The binder covered an acidic patch on an acyl carrier protein from Lachnospiraceae, where glutamates and two tyrosines lay along a helix and the following loop, close to both ends of the chain.

Target: MILDDIKEIINETFKINKEIIEMGTPLYNGGLNLNSIQLLELTVSIEEYYEKEFNPDDLTEENFSNVEKLCQLIEEKLL

Starting antibody Fv: VH: QVQLVESGGVVVQPGGSLRLSCAASGFTFSSSSMHWVRQAPGKGLEWVSLIRGRRGKTHYSDSVKGRFTISRDNSKNSLYLQMNSLRTEDTALYYCAKREFARDGNNFIKAWGQGTLVTVSS VL: QSVLTQPPSASGTPGQRVTISCSGSSANGDYYKVNWYQHLPGTAPKLLIYSNDERPSGVPDRFSGSKSGTSASLAISGLQSEDEADYYCAALGDDIAVVFGGGTKLTVL

Modelled complex:
């Protein structure tokens, strides 16, 4: 499942416990509280994990708002 | 270093089936995306198929879609190509190839095997 | 319909500069990055240039690449007899597939 991949990526990148990561978890403004530098690091880690880059137009506040939106973006654009 | 060794190429009749293998070493196979590329006699390079390392998604050229199946066994560091309903135009040297991901939005091939020859002939 | 077009042949004499063109576009616009392969008979293809103009370690600097719009170019300066080979451009297709050009046979006269 893509959720399991995201948990692994976030744990490896930020050392955040996988148990607190759920589909509804916000990435910023709550939840994981990632800042703009960390969101860039997450983007890079995801791209390396799947060996494909996002189109910059898809890197939006909405698409990165929570784990569910991020999983949907990955399924649509990186698989 | 990175090594890819194809095997299984033989002479086979039209309509027949054949399975190619590629043994991989020198890199983390389970996370790597892999291609099959072929070259028919007197022709150029033709991409055949890709299997992704993550999520194992598969992709095929239109010329083989529905007849060929790419697969992998990560426990054996092995890539496979199952070829069914073979045609004379499938006669080619088949290469196993490792995909390289470039951070500039590109993918390319650096490591290739030596190729295994498939001949489809009556 | 993703197509990369190369001239079927090119030629030069030792010491000259030769260029091989590669042009085309995908259904979604220009190809972003073009790679080049050298294919000597009886061997596996060899990566010469990736990402338009990057040269892997071990490839002589007399090989260079460039891209402008839908057109990419491989240049070989100081042409040598061992450069006689087939040359292919390649790019990502519409669905992460590889599109190869038709190939250019380079003859060194």
């Amino acid at each position: 499942m893509i959720l399991d991949d995201i948990k692994e990526i976030i744990n490896e990148t930020f050392k955040i416990n996988k148990e607190i990561i759920e589909m509804g978890t916000p990435l910023y403004n709550g939840g994981l509280n990632l800042n703009s530098i960390q969101l860039l690091e997450l983007t890079v880690s995801i791209e390396e994990y799947y060996e494909k880059e996002f189109n910059p137009d898809d890197l939006t506040e909405e698409n990165f708002s929570n784990v569910e939106k991020l999983c949907q973006l990955i399924e649509e654009k990186l698989l | 270093q990175v090594q890819l060794v194809e095997s299984g190429g033989v002479v086979v009749q039209p309509g027949g089936s054949l399975r190619l293998s590629c043994a991989a070493s020198g890199f983390t196979f389970s996370s790597s995306s892999m291609h099959w590329v072929r070259q028919a006699p007197g022709k150029g390079l033709e991409w055949v198929s890709l299997i992704r390392g993550r999520r194992g998604k598969t992709h095929y050229s239109d010329s083989v879609k529905g007849r060929f199946t790419i697969s992998r066994d990560n426990s054996k560091n092995s890539l496979y190509l199952q070829m069914n309903s073979l045609r004379t135009e499938d006669t080619a040297l088949y290469y196993c190839a490792k995909r390289e991901f470039a951070r500039d939005g590109n993918n390319f091939i650096k490591a290739w095997g030596q190729g295994t020859l498939v001949t489809v002939s009556s | 319909q993703s197509v990369l077009t190369q001239p079927p042949s090119a030629s030069g004499t030792p010491g000259q500069r030769v260029t091989i063109s590669c042009s085309g576009s995908s259904a979604n616009g220009d190809y972003y990055k073009v790679n080049w392969y050298q294919h000597l008979p009886g061997t596996a293809p060899k990566l010469l240039i990736y990402s338009n103009d990057e040269r892997p370690s071990g490839v002589p600097d007399r090989f260079s690449g460039s891209k402008s719009g839908t057109s990419a170019s491989l240049a070989i300066s100081g042409l040598q007899s061992e450069d006689e080979a087939d040359y292919y451009c390649a790019a990502l297709g519409d669905d992460i597939a590889v599109v190869f050009g038709g190939g250019t046979k380079l003859t060194v006269l």

Binder residues are marked HC (heavy chain) or LC (light chain) and numbered sequentially along each chain; unmarked residues are the target's. Every structure was modelled, and every verdict on binding was a prediction from that model, not a measurement.

With tryptophan in place of HC Phe101 and glycine in place of HC Asp104, both in CDR-H3, predicted binding was far better than at the start, and this design became the reference. The indole kept Glu51 and Lys52, traded Glu47 and Glu53 for Glu48, and hydrogen-bonded to the Glu51 backbone. Glycine bonded to Glu53 through its backbone and probably relieved repulsion between acids. Neither mutation could be credited alone.

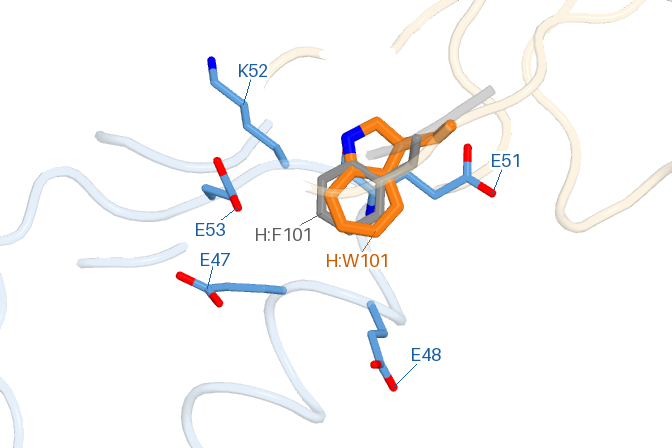
Tryptophan (orange) in place of HC Phe101 (gray), with target Glu48, Glu51 and Lys52 (blue). Each close-up shows one of several predicted models, with close polar atoms joined by dashes; some don't hold up in repeat predictions, and the text doesn't count them.

The design with glutamate in place of HC Arg52 and lysine in place of HC Arg55, in CDR-H2, looked like a large step backward in the model. Glutamate lost the hydrogen bond to the Tyr50 backbone, while lysine left Met1 and the Asp5 salt bridge to rest against Leu79.

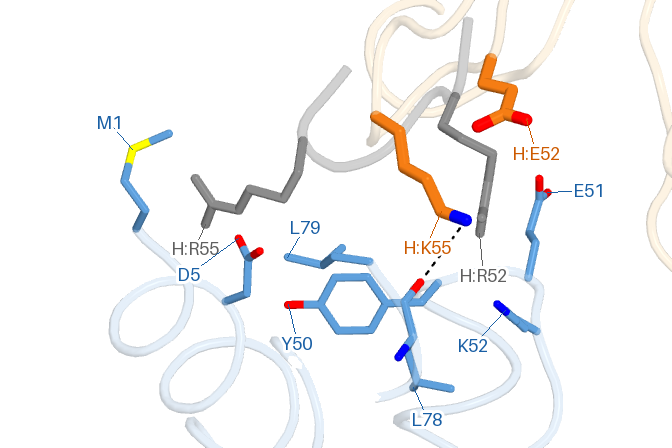
HC Glu52 and HC Lys55, with Asp5, Tyr50 and Leu79.

With aspartate in place of HC Lys57, histidine in place of HC Arg99 and valine in place of LC Leu92, computed affinity went down. The pose shifted, aspartate lost Leu79, and the shorter histidine only grazed Glu51, which arginine had held by both backbone and carboxylate. The LC position made no lasting contact either way.

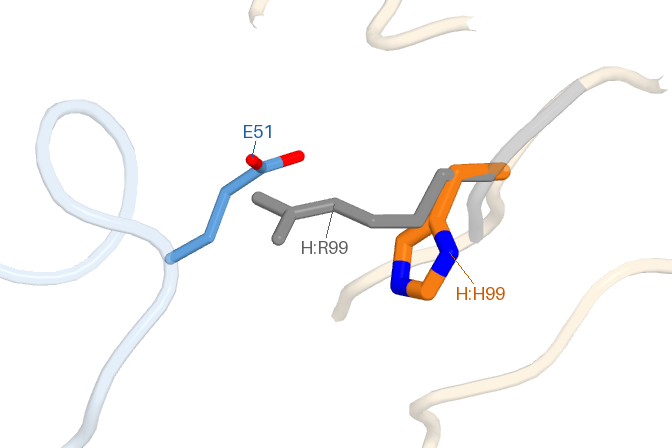
Histidine in place of HC Arg99, with Glu51.

Tyrosine in place of HC Arg99 and methionine in place of HC Trp101 were predicted to underperform the reference badly. No reliable pose emerged, perhaps because two partners of Glu51 had gone at once.

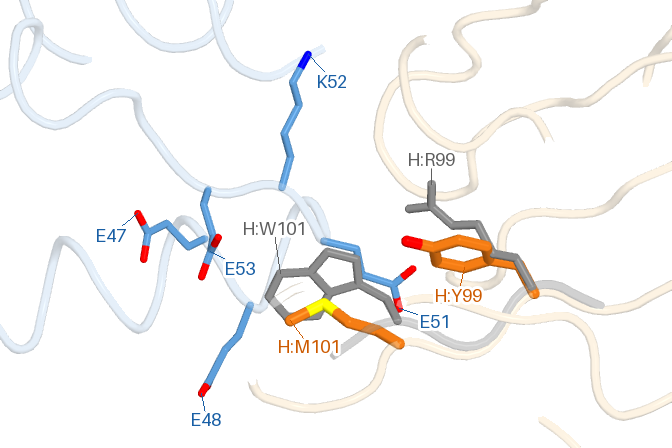
HC Tyr99 and HC Met101 laid onto the reference pose, with Glu48 and Glu51.

Given tyrosine in place of HC Ser31, lysine in place of HC Arg52 and threonine in place of HC Gly105, binding was expected to be much poorer. Tyrosine, like serine, merely brushed Glu51, and threonine lost a faint touch on Glu53. Lysine kept the charge but lost the Tyr50 backbone bond, suggesting that arginine's reach and hydrogen bonding mattered.

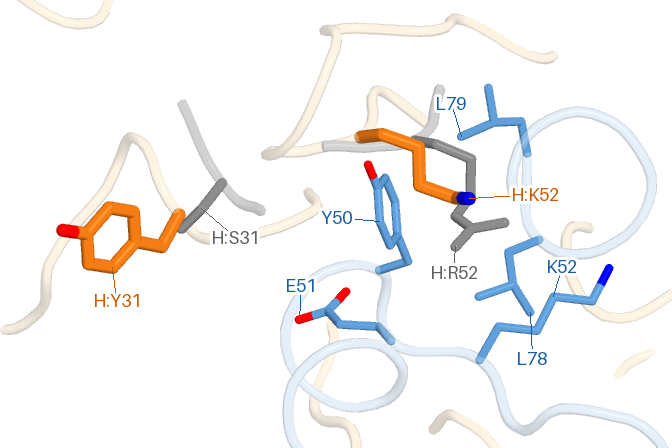
HC Tyr31 and HC Lys52, with Tyr50 and Glu51.

Isoleucine in place of HC Arg54, tyrosine in place of HC Trp101 and asparagine in place of HC Gly105 looked like a setback for predicted binding. Isoleucine still lay against Tyr49 and Tyr50 but made no hydrogen bonds. Both new CDR-H3 residues bonded to Glu53, apparently too little return for losing the bonds to Tyr49 and the Glu51 backbone.

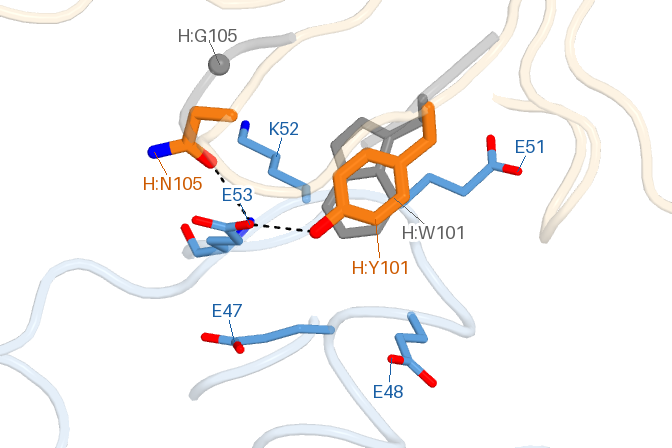
HC Tyr101 and HC Asn105, with Glu48, Glu51 and Glu53.

With lysine in place of both HC Arg99 and HC Arg103, modelled affinity fell sharply. The binder adopted a different pose, without the first arginine's salt bridge to Glu51 or the second's to Glu47, Glu48 and Glu53. A lone ammonium group probably could not span as many oxygens as a broad guanidinium.

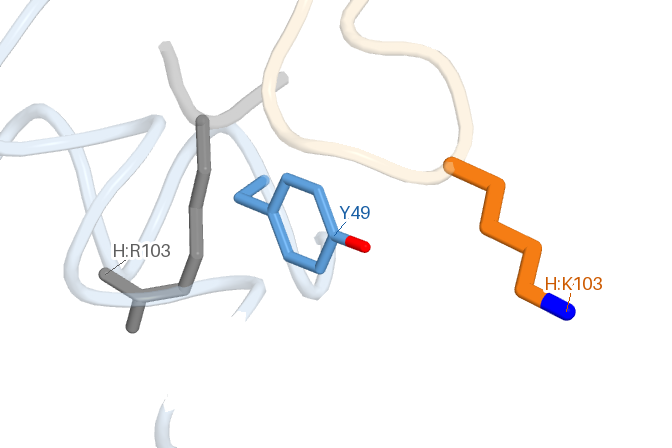
Lysine in place of HC Arg103, with Tyr49.

A design with aspartate in place of HC Lys57 and phenylalanine in place of HC Trp101 was computed to trail the reference. Aspartate again lost Leu79, and phenylalanine gave up Glu48 and the Glu51 backbone bond while regaining Glu53. This hinted that the indole mattered, although the two mutations were confounded.

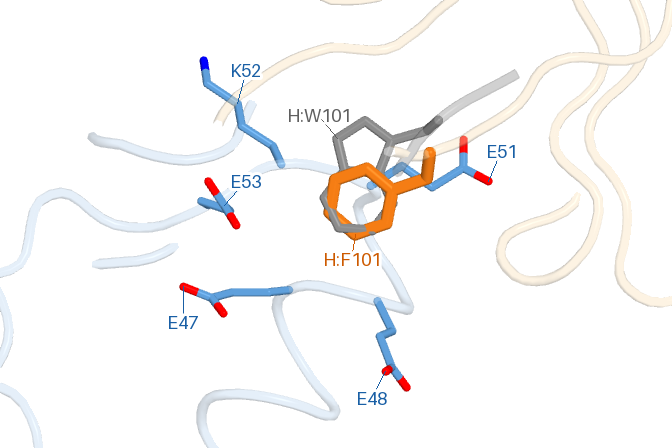
Phenylalanine in place of HC Trp101, with Glu51, Lys52 and Glu53.

With leucine in place of HC Arg52, histidine in place of HC Arg54 and isoleucine in place of HC Arg103, binding was predicted to be far poorer. The arginines had bonded to the backbones of Tyr50, Tyr49 and Val44, respectively. The model could not place the variant reliably, plausibly for want of their donors and charge.

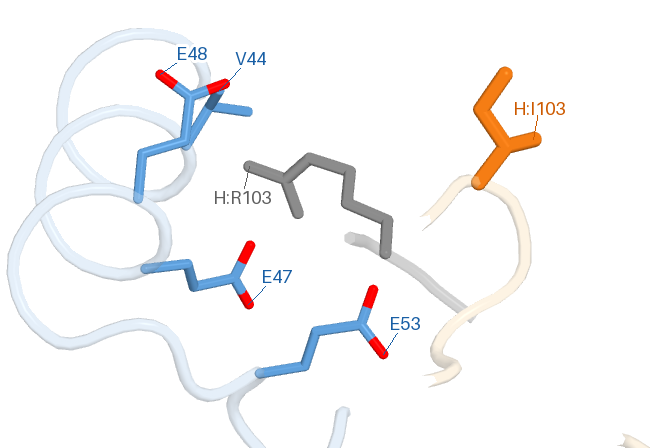
HC Ile103 laid onto the reference pose, with Val44, Glu47, Glu48 and Glu53.

Asparagine in place of HC Trp101, methionine in place of HC Arg103 and threonine in place of HC Gly105 amounted to a large predicted step backward. The new contacts were uncertain, but CDR-H3 had surrendered both its broad ring and the charge that bridged three glutamates.

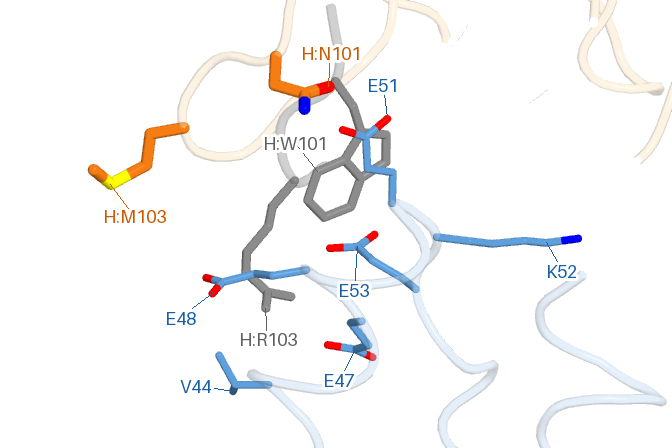
HC Asn101 and HC Met103 laid onto the reference pose, with Glu47, Glu48 and Glu51.

With glutamate in place of HC Lys57 and glutamine in place of HC Arg99, expected affinity dropped steeply. No trustworthy pose remained. Neutral glutamine could not replace the Glu51 salt bridge, which seemed the likelier cause.

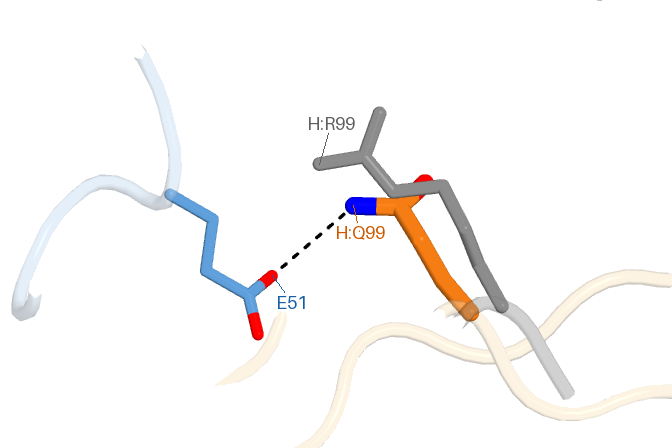
Glutamine in place of HC Arg99, with Glu51.

Isoleucine in place of HC Arg52 and lysine in place of HC Arg55 underperformed the reference in the prediction. In a shifted pose, lysine paired with Glu8 instead of Asp5, and isoleucine leaned on Glu51. These contacts apparently did not repay the missing Tyr50 backbone bond.

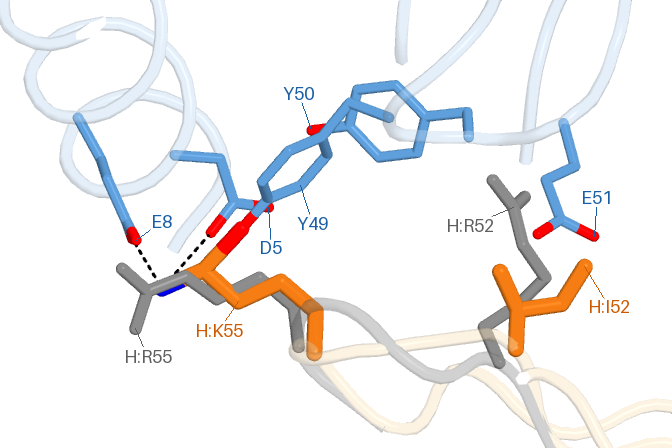
HC Ile52 and HC Lys55, with Asp5, Glu8 and Glu51.

Given histidine in place of HC Arg55, aspartate in place of HC Lys57 and lysine in place of LC Asp95, binding was expected to be better, and this design became the reference. Histidine left Met1, hydrogen-bonded to Asp5 and nestled against Tyr50 and Leu79, while HC Arg54 gained a salt bridge to Glu8. The other two new residues only skimmed Leu79, though the LC charge reversal may have suited the acidic target. No mutation's share was isolated.

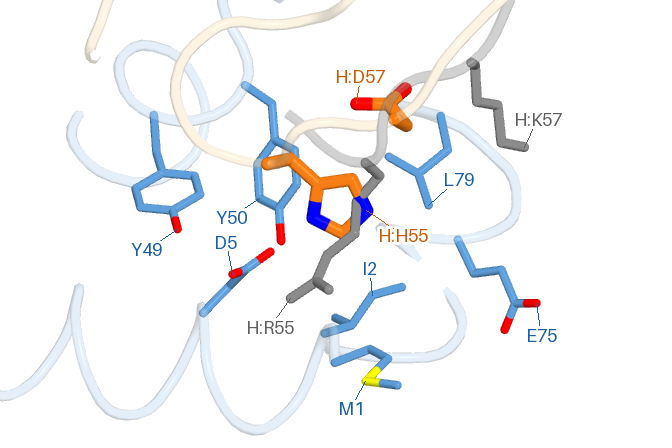
HC His55 and HC Asp57, with Asp5, Tyr50 and Leu79.

With histidine in place of both HC Arg54 and HC Arg99, and aspartate in place of LC Tyr31, predicted affinity declined. HC His54 kept Tyr49 but lost the salt bridges to Glu8 and Glu12, and HC His99 scarcely reached Glu51. Aspartate forfeited the tyrosine's hydrogen bond and packing with Glu53.

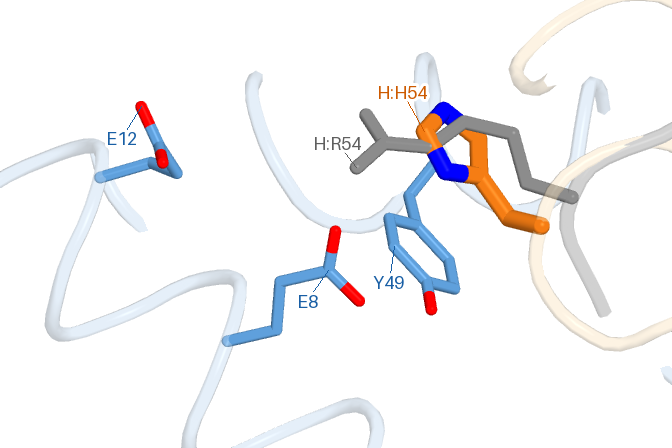
Histidine in place of HC Arg54, with Glu8, Glu12 and Tyr49.

Asparagine in place of HC Ser33 and tryptophan in place of HC Arg103 were computed to fall far short of the reference. Serine had hydrogen-bonded to Glu51, and an uncharged indole presumably could not hold arginine's three glutamates. There was no dependable pose in which to check this.

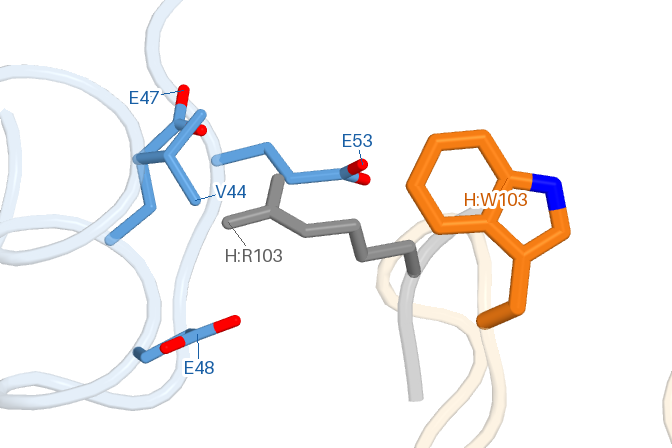
HC Trp103 laid onto the reference pose, with Glu47, Glu48 and Glu53.

The best design overall carried HC His55, HC Asp57, HC Trp101, HC Gly104 and LC Lys95. It was predicted to bind far better than the start, with moderate confidence in its interface.

Final sequence: VH: QVQLVESGGVVVQPGGSLRLSCAASGFTFSSSSMHWVRQAPGKGLEWVSLIRGRHGDTHYSDSVKGRFTISRDNSKNSLYLQMNSLRTEDTALYYCAKREWARGGNNFIKAWGQGTLVTVSS VL: QSVLTQPPSASGTPGQRVTISCSGSSANGDYYKVNWYQHLPGTAPKLLIYSNDERPSGVPDRFSGSKSGTSASLAISGLQSEDEADYYCAALGDKIAVVFGGGTKLTVL

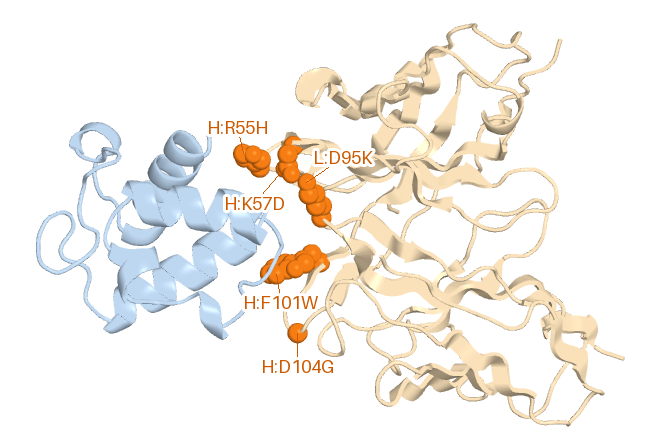
The final complex, target pale blue and binder pale orange, with mutated side chains as orange spheres.

The predictions favored arginines whose long, branched ends could engage carboxylates and backbone: HC Arg99 at Glu51, HC Arg103 among Glu47, Glu48 and Glu53, HC Arg52 at Tyr50 and Leu78, and HC Arg54 at Glu8 and Glu12. They also favored rings that both packed and hydrogen-bonded, namely HC Trp101, HC His55 and LC Tyr31, with glycine at HC 104 beside Glu53. The change to avoid was replacing those four arginines: every design that did so fared worse, even with lysine, although each carried more than one mutation.